# Refining a Minibinder Against a GyrI-like Protein

The starting design is a 63-residue minibinder with four helices. Its target is a GyrI-like small molecule binding domain-containing protein from Erysipelotrichaceae.

Target sequence: MKQIKITEHESIVFTQLAIENIKQIQVYEFERYLQQFINRIQLQKVQTTGPLIHKLCGSTFTGQGDLLLDYILMVQSEHDTPGFETIASISLENCLRVEFCDHPRFFDLSHQKLSVYLYEHEYVSTGELYTLFYENSETCIHAVMYVPLEGASREIIQHS

Starting binder sequence: MAKSFVLATIFFAVRQIAKKMTKEERKKLKKEVTKDLPGGEDFIEMLIEGKNNEPILKFLRSV

In silico complex, binder last:
């Protein structure tokens, strides 16, 4: 297993995003929403310029004992994407970054290491997590994760 | 996307949520999260309660 390295003060820009907001869902529902988004991208023949991007926006724990999650699924496109909600650009600065490229059985260790890193360094994150999936097969996940820290410059430009 | 990705995002989320909770809410959160994560109970306990678990910390520093 490759060592999982965390780097600080990282930046990234996403442009011309086609997105889907997925709000207040339980953990086990996510796979269905993900597959539906991928199917829409394929059926509408969106020409993408980068990986699938997953944003964890936040989470809530209800008085009923349910853990609910807010996600955004995104891809960068070469063209306008009629029929999709869009974001012109997202700019992130001052992120923690982790690159993971190994067998899927070890993938959750990257999230565990990130969580411990935040705890031990007393960093305050915004609660957001961006994951870029470059490969996702039975034998390899290649993903890059960005964690924006509080006090970071952040810019989201909408374009309608 | 595999169940492991979905479950791994819970690890990241749990610490943020637990800071804002009462003891009773943390107890319910721990029960809810661990029922879907067999074998991860000690890690979840550390995140929810904010208590050090040195064997876990030592392992995660090494990977």
């Amino acid at each position: 297993m490759k060592q999982i390295k965390i780097t600080e003060h990282e930046s990234i820009v996403f442009t011309q995003l086609a997105i889907e907001n997925i709000k207040q869902i339980q953990v086990y529902e996510f796979e269905r929403y993900l597959q539906q988004f991928i199917n829409r991208i394929q059926l509408q023949k969106v020409q993408t310029t980068g990986p699938l991007i997953h944003k964890l926006c936040g989470s809530t724990f209800t008085g009923q004992g349910d853990l609910l999650l807010d996600y955004i699924l995104m891809v960068q496109s070469e063209h306008d994407t009629p029929g999709f909600e869009t974001i012109a650009s997202i700019s992130l600065e001052n992120c923690l970054r982790v690159e993971f490229c190994d067998h899927p059985r070890f993938f959750d260790l990257s999230h565990q290491k990130l969580s411990v890193y935040l705890y031990e360094h007393e960093y305050v994150s915004t609660g957001e997590l961006y994951t870029l999936f470059y490969e996702n097969s039975e034998t390899c996940i290649h993903a890059v994760m960005y964690v924006p820290l509080e006090g970071a410059s952040r810019e989201i430009i909408q374009h309608s | 996307m595999a169940k492991s990705f979905v479950l791994a995002t819970i690890f990241f989320a749990v610490r943020q949520i637990a800071k804002k909770m009462t003891k009773e809410e943390r107890k319910k959160l721990k029960k809810e999260v661990t029922k879907d994560l067999p074998g991860g109970e000690d890690f979840i306990e550390m995140l929810i309660e904010g208590k050090n678990n040195e064997p876990i910390l030592k392992f995660l520093r090494s990977v």

Binder helix 1 supplies much of the interface, setting Phe5 among the target's Phe30, Phe107 and Phe133, and Phe12 against the target's Leu118, Leu129 and Val147. Helix 2 leans on target Phe61, while helices 3 and 4 meet a helical stretch of the target from Gln112 to Glu120.

All structures and outcomes here are computational predictions, with no experimental measurements behind them. Each step mutates the incumbent, the best design so far, and is judged against it.

## Step 1: T9I

T9I leaves the ranking about the same. In helix 1, the binder's Thr9 only grazes the target, whereas isoleucine rests against target Leu56 and Leu69. A nonpolar side chain suits those leucines, but neighboring binder positions 6, 8 and 10 lose contacts, perhaps offsetting the gain. The starting design remains the incumbent.

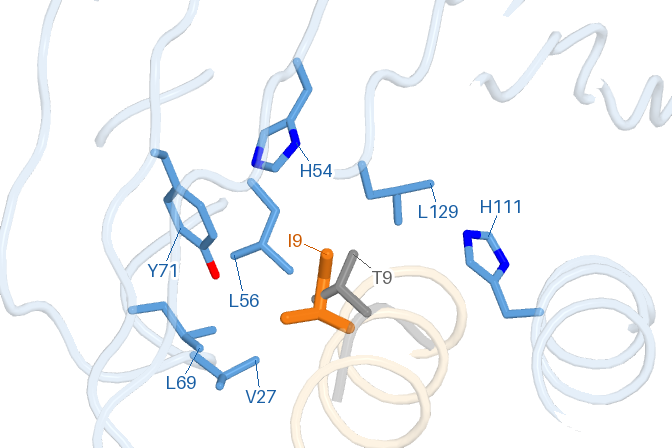
T9I, with the old side chain gray, the new one orange and target residues, including Leu56, Leu69 and Tyr71, blue. Dashes in these pictures mark polar contacts in a single prediction; the discussion ignores those that don't recur across predictions.

## Step 2: A2K and F5L

With A2K and F5L, the design ranks level with the incumbent and is set aside. The binder's Lys2 reaches target Leu34. Its Leu5 keeps target Phe107 and Phe133 but gives up the larger ring's contacts with Phe30, His54 and Thr131, so a smaller hydrophobic residue appears tolerable here.

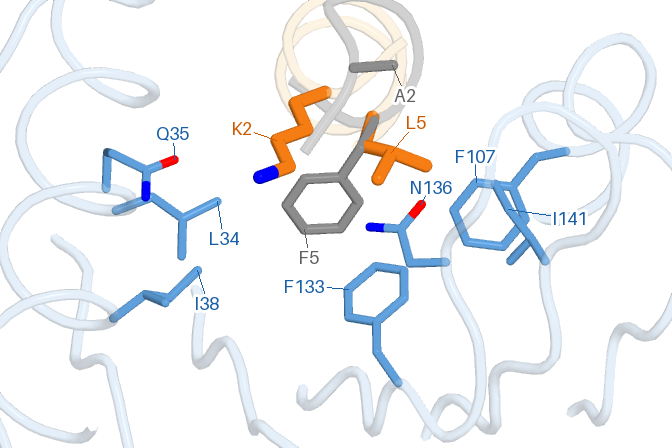
F5L and A2K near target Leu34, Phe107 and Phe133.

## Step 3: M1Y, K28T and V63R

M1Y, K28T and V63R together rank lower and are dropped. In the incumbent, binder Met1 touches target Leu34 and Phe133, binder Lys28 lies against target Phe61, and binder Val63 forms a backbone hydrogen bond with target Ile4. The variant cannot be placed reliably, so its contacts offer no explanation.

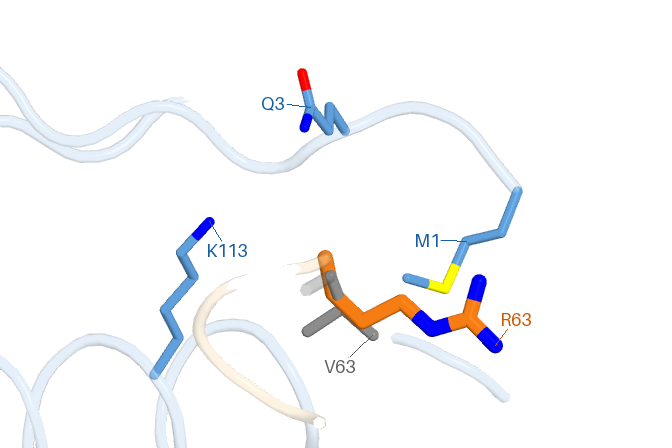
V63R near target Met1, Gln3 and Lys113.

## Step 4: V6G and N52F

V6G and N52F make the design far more likely to bind, by the model, and it becomes the incumbent. In a binder loop, Phe52 trades asparagine's hydrogen bond to target Tyr119 for packing against both Tyr119 and Val116, a surface well suited to an aromatic ring.

Binder Gly6 largely surrenders valine's contacts with target Val27 and Phe30, while binder Thr9 gains a hydrogen bond to target Tyr71 and binder Phe12 reaches target Leu114. The new ring, a resettling of helix 1, or both could be responsible.

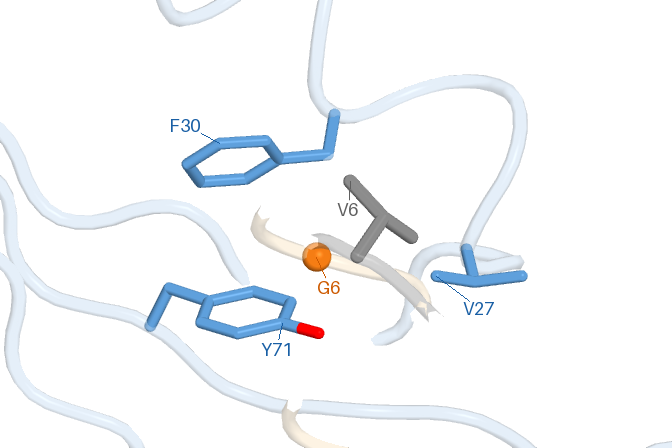
V6G near target Val27, Phe30 and Tyr71.

## Step 5: L60F

L60F ranks higher and is carried forward. In helix 4, the binder's Leu60 already meets target Gln112, Lys113 and Val116. Phenylalanine keeps these, extends to target Leu109 and adds a backbone hydrogen bond to Lys113. This lone mutation earns the credit, probably because a broad ring covers more of the target helix.

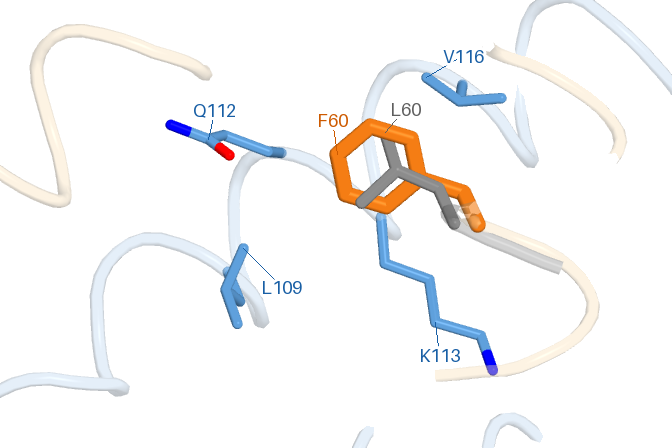
L60F against target Leu109, Gln112, Lys113 and Val116.

## Step 6: I17P and K28R

The pair I17P and K28R ranks far lower and is discarded. Binder Arg28 touches target Phe61 as lysine does, but Pro17 loses isoleucine's close fit against target Thr60 and Phe61. Proline lacks the amide hydrogen that a helix uses for bonding and may distort helix 1. Consistent with that, binder Gln16 loses its hydrogen bond to target Ser125.

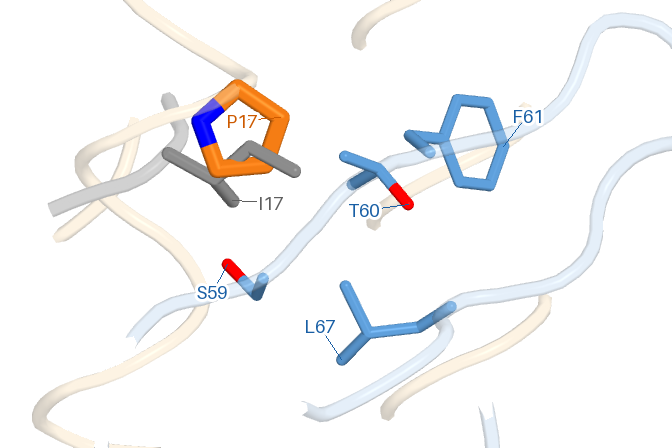
I17P near target Ser59, Thr60, Phe61 and Leu67.

## Step 7: A2G and I10V

A2G and I10V make no appreciable difference to the ranking, so the incumbent stays. Binder Val10 still reaches target Val27, while Gly2 loses most of alanine's contact with target Phe30 and Glu31. Neither deleted methyl group seems essential.

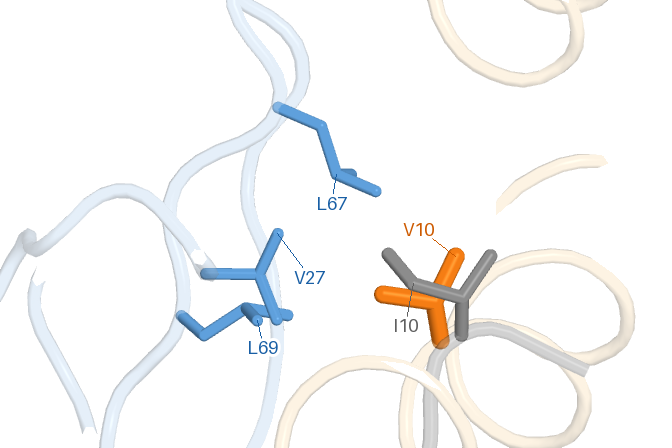
I10V near target Val27, Leu67 and Leu69.

## Step 8: R15K and L57H

With R15K and L57H, the design is less likely to bind, by the model, and neither is kept. Binder Lys15 gains target Leu118, and binder His57 adds target Val116 to leucine's contacts with Tyr119 and Glu120. The added contacts do not explain the decline. Possible causes include histidine's greater polarity and losses elsewhere, such as binder Ile17 parting from target Phe61.

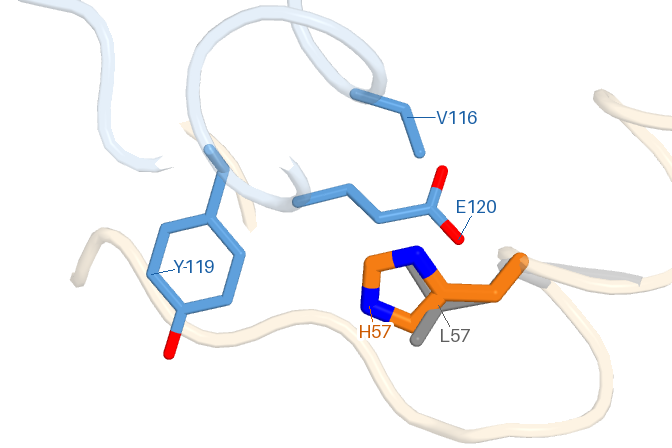
L57H against target Val116, Tyr119 and Glu120.

## Step 9: L7N, K19F and F60V

Combining L7N, K19F and F60V sends the design far lower in rank, and the incumbent stands. Binder position 7 remains marginal to the interface, and position 19 has no lasting contact in either form. Binder Val60 loses target Leu109 and the backbone bond to Lys113. Short, β-branched valine is a plausible culprit in a helix, although the other mutations could disturb the binder's own fold.

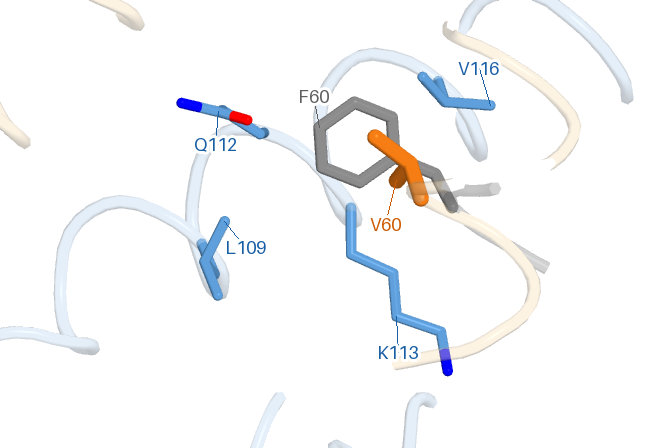
F60V near target Leu109, Gln112, Lys113 and Val116.

## Step 10: M1N and F60Y

M1N with F60Y is about as likely to bind as the incumbent, by the model, and is not adopted. Binder Asn1 leaves methionine's partner, target Asn136, for Pro104, Ile141 and a hydrogen bond to the Ser137 backbone. Binder Tyr60 loses target Leu109 but hydrogen-bonds to Gln112, suggesting that either aromatic ring serves.

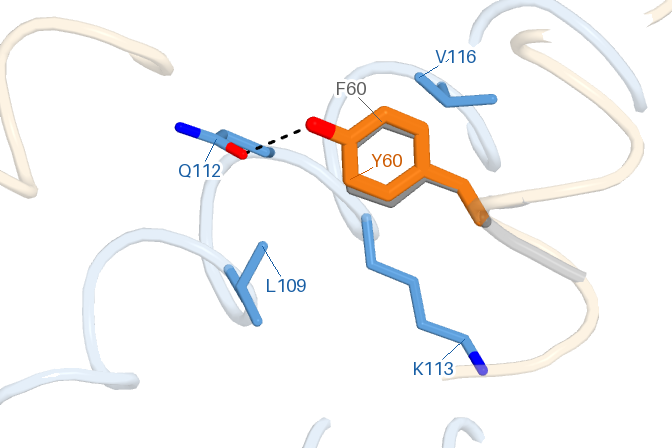
F60Y beside target Leu109, Gln112, Lys113 and Val116.

## Step 11: I17Y and S62H

I17Y and S62H rank far lower and are rejected. Binder position 62 only brushes target Gln3 before and after. Binder Tyr17 exchanges target Thr60 for Ser59, bonding to its backbone, while binder Ala8 loses target Phe107 and binder Phe11 loses target His111. The bulky ring may gain its local contacts by displacing the rest of helix 1.

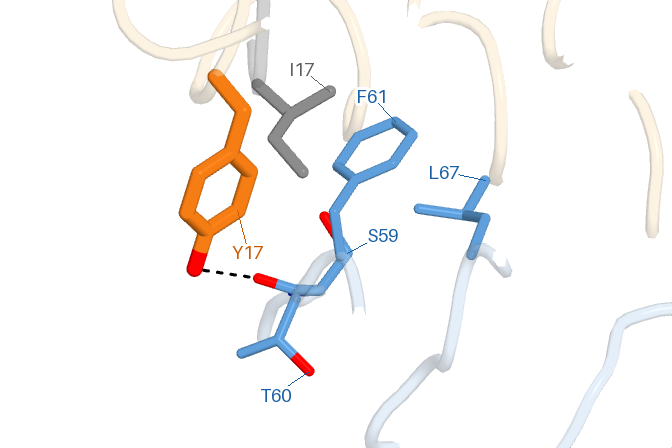
I17Y near target Ser59, Thr60, Phe61 and Leu67.

## Step 12: A8G

After A8G the rank is essentially unchanged, and alanine stays. The binder's Ala8 nestles against target Phe107, Asp108 and His111; glycine gives up this packing and makes a backbone hydrogen bond to Asp108. Either the methyl group contributes little or the bond compensates.

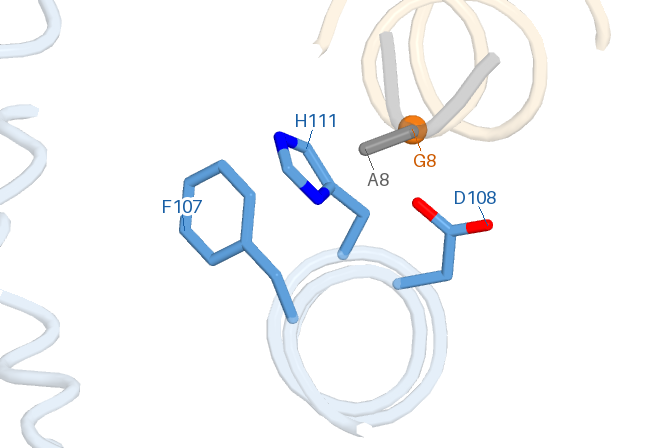
A8G beside target Phe107, Asp108 and His111.

## Step 13: G6D and F12Q

G6D and F12Q leave the design far less likely to bind, by the model, and both are dropped. The binder's Phe12 occupies a largely nonpolar site lined by target Leu56, Leu114, Leu129 and Val147. Glutamine replaces all that packing with a hydrogen bond to target Ser125. Vacating the site is probably costly, though binder Asp6 also puts a charge where glycine borders the target's nonpolar Val27.

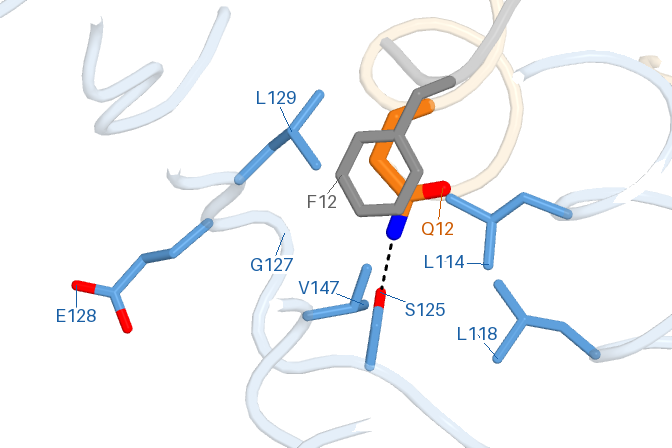
F12Q among target Leu114, Ser125, Leu129 and Val147.

## Step 14: Q16Y and F60D

Q16Y and F60D rank far lower, leaving the incumbent in place. No dependable bound arrangement emerges, so only the old contacts offer clues. Replacing binder Gln16 may break its hydrogen bond to target Ser125, and binder Asp60 offers a short, charged group where a ring covers target Leu109 and Val116.

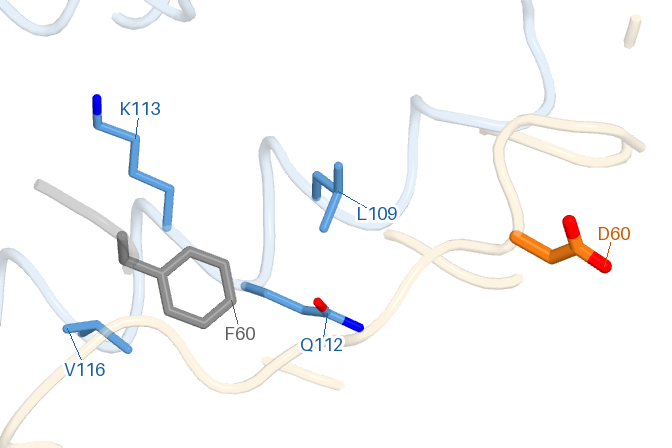
F60D, with the variant laid onto the earlier design's pose, near target Leu109, Gln112, Lys113 and Val116.

## Step 15: T9I, D36L and F60Y

T9I, D36L and F60Y rank higher, and all three enter the incumbent. Binder Ile9 fits against target Leu56 and Leu129, where threonine makes no close contact. In helix 2, Leu36 replaces an unengaged aspartate and reaches target Tyr28. Binder Tyr60 again trades target Leu109 for a hydrogen bond to Gln112.

T9I and F60Y both appear in earlier neutral steps, which hints at D36L or a combined effect, but the backgrounds differ and D36L is not isolated.

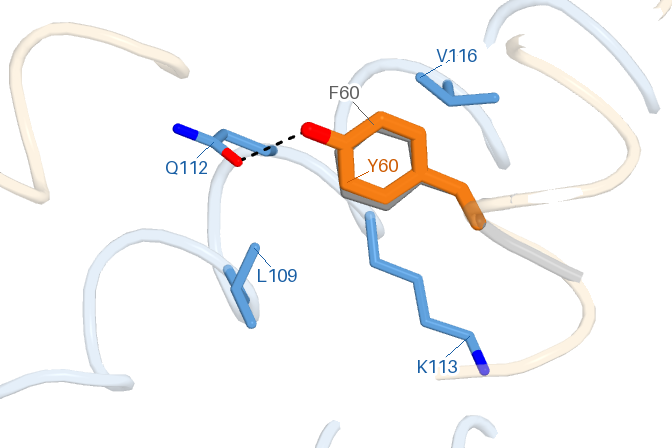
F60Y with target Leu109, Gln112, Lys113 and Val116.

## Step 16: V63I

V63I ties with the incumbent and is not retained. The binder's last residue keeps its contact with target Met1 and its backbone bond to Ile4, and now also reaches Leu109. Extra packing at a potentially mobile chain end may be worth little.

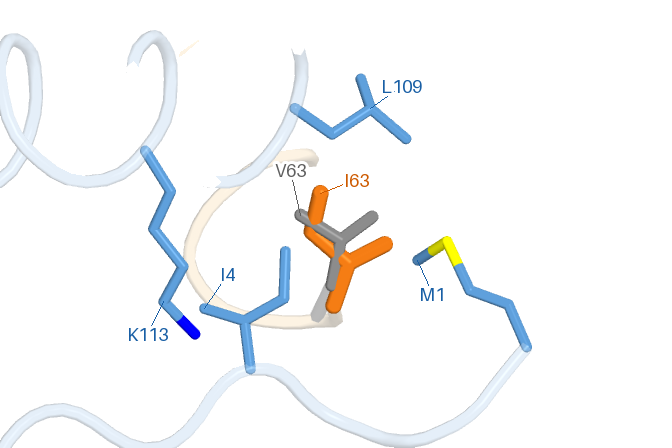
V63I near target Met1, Ile4, Leu109 and Lys113.

## Step 17: G40Y and M46Q

G40Y and M46Q yield a new incumbent, more likely to bind by the model. From a binder loop position with no previous stable contact, Tyr40 hydrogen-bonds to target Asp108, whose carboxylate is a good acceptor for a hydroxyl. Binder position 46, in helix 3, stays out of the interface. The new bond is the visible explanation, though an indirect effect of Gln46 remains possible.

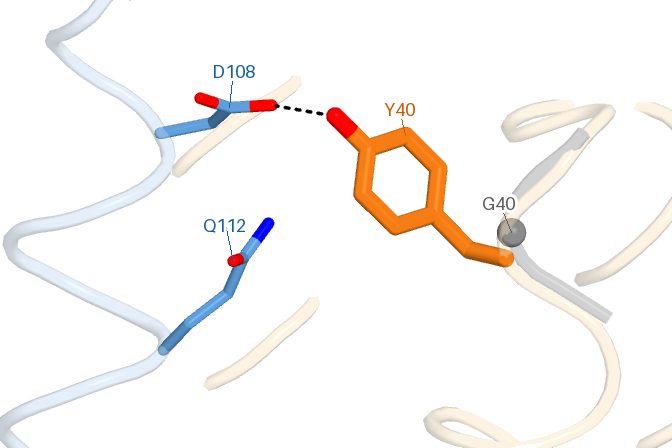
G40Y near target Asp108 and Gln112.

## Step 18: G6V and L7D

G6V and L7D rank about even with the incumbent, which stays. Binder Val6 recovers target Val27 and Phe30, while binder Asp7 brings a negative charge close to target Asp108. Packing and repulsion may cancel, or both may be minor. Valine's return without a net penalty suggests, without proving, that Phe52 matters more than Gly6 in step 4.

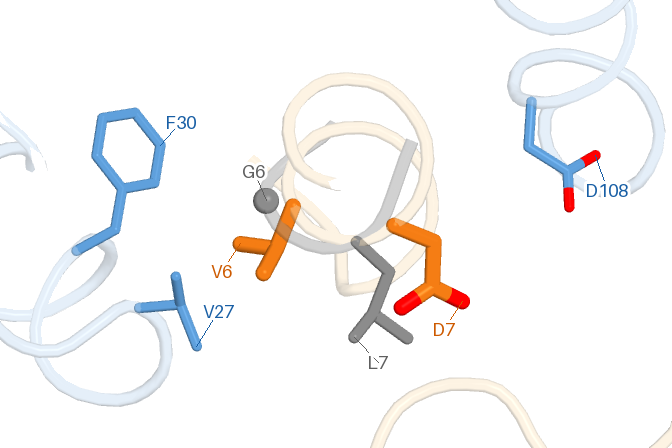
G6V and L7D near target Val27, Phe30 and Asp108.

## Step 19: S4T and F5I

S4T and F5I leave the ranking much as it is and are not kept. Binder position 4 only skims the target with either side chain. Binder Ile5 retains target Phe30, Phe107 and Phe133 but loses His54 and Thr131. As with leucine earlier, hydrophobic character seems sufficient at position 5.

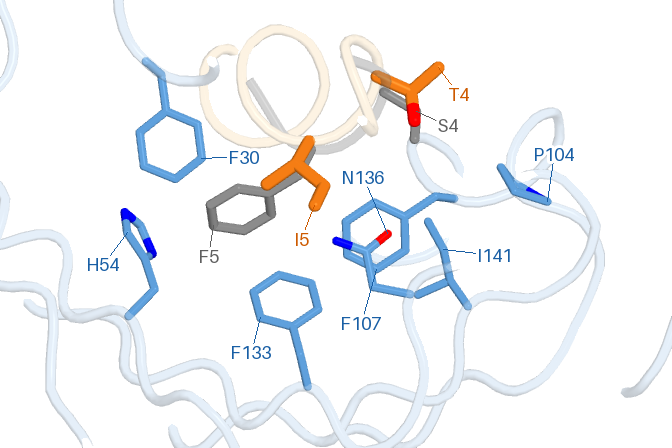
F5I and S4T near target Phe30, His54, Phe107 and Phe133.

## The final design

The best design overall is the incumbent from step 17. It carries V6G, T9I, D36L, G40Y, M46Q, N52F and L60Y, ranks far higher than the start, and has a confidently predicted interface.

Final binder sequence: MAKSFGLAIIFFAVRQIAKKMTKEERKKLKKEVTKLLPGYEDFIEQLIEGKFNEPILKFYRSV

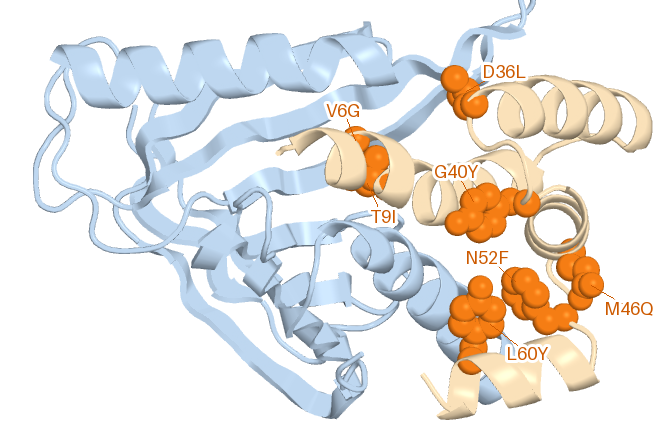
The final complex, with the target pale blue, the binder pale orange and side chains that differ from the start as orange spheres.

## What the target wants from a binder

The predictions favor a hydrophobic face on binder helix 1, with Phe12 filling the site around target Leu114, Leu129 and Val147. Binder position 5 accepts phenylalanine, leucine or isoleucine against the target's aromatic cluster. Farther along, the best design keeps Gln16 bonded to target Ser125 and Ile17 beside target Thr60, while helix 2 rests on target Phe61.

Along the target helix from Asp108 to Glu120, the favored designs present aromatic side chains. The clearest case is binder position 60, where phenylalanine outranks leucine and tyrosine appears comparable. Binder Phe52 over target Val116 and Tyr119, and binder Tyr40 bonded to target Asp108, also feature in gains, each with a companion mutation.

The predictions argue against a polar residue at binder position 12, proline or a bulky ring at 17, and a small or charged residue at 60, although each warning comes from combined mutations. They favor adding contacts around the edge of the interface while helix 1 stays seated.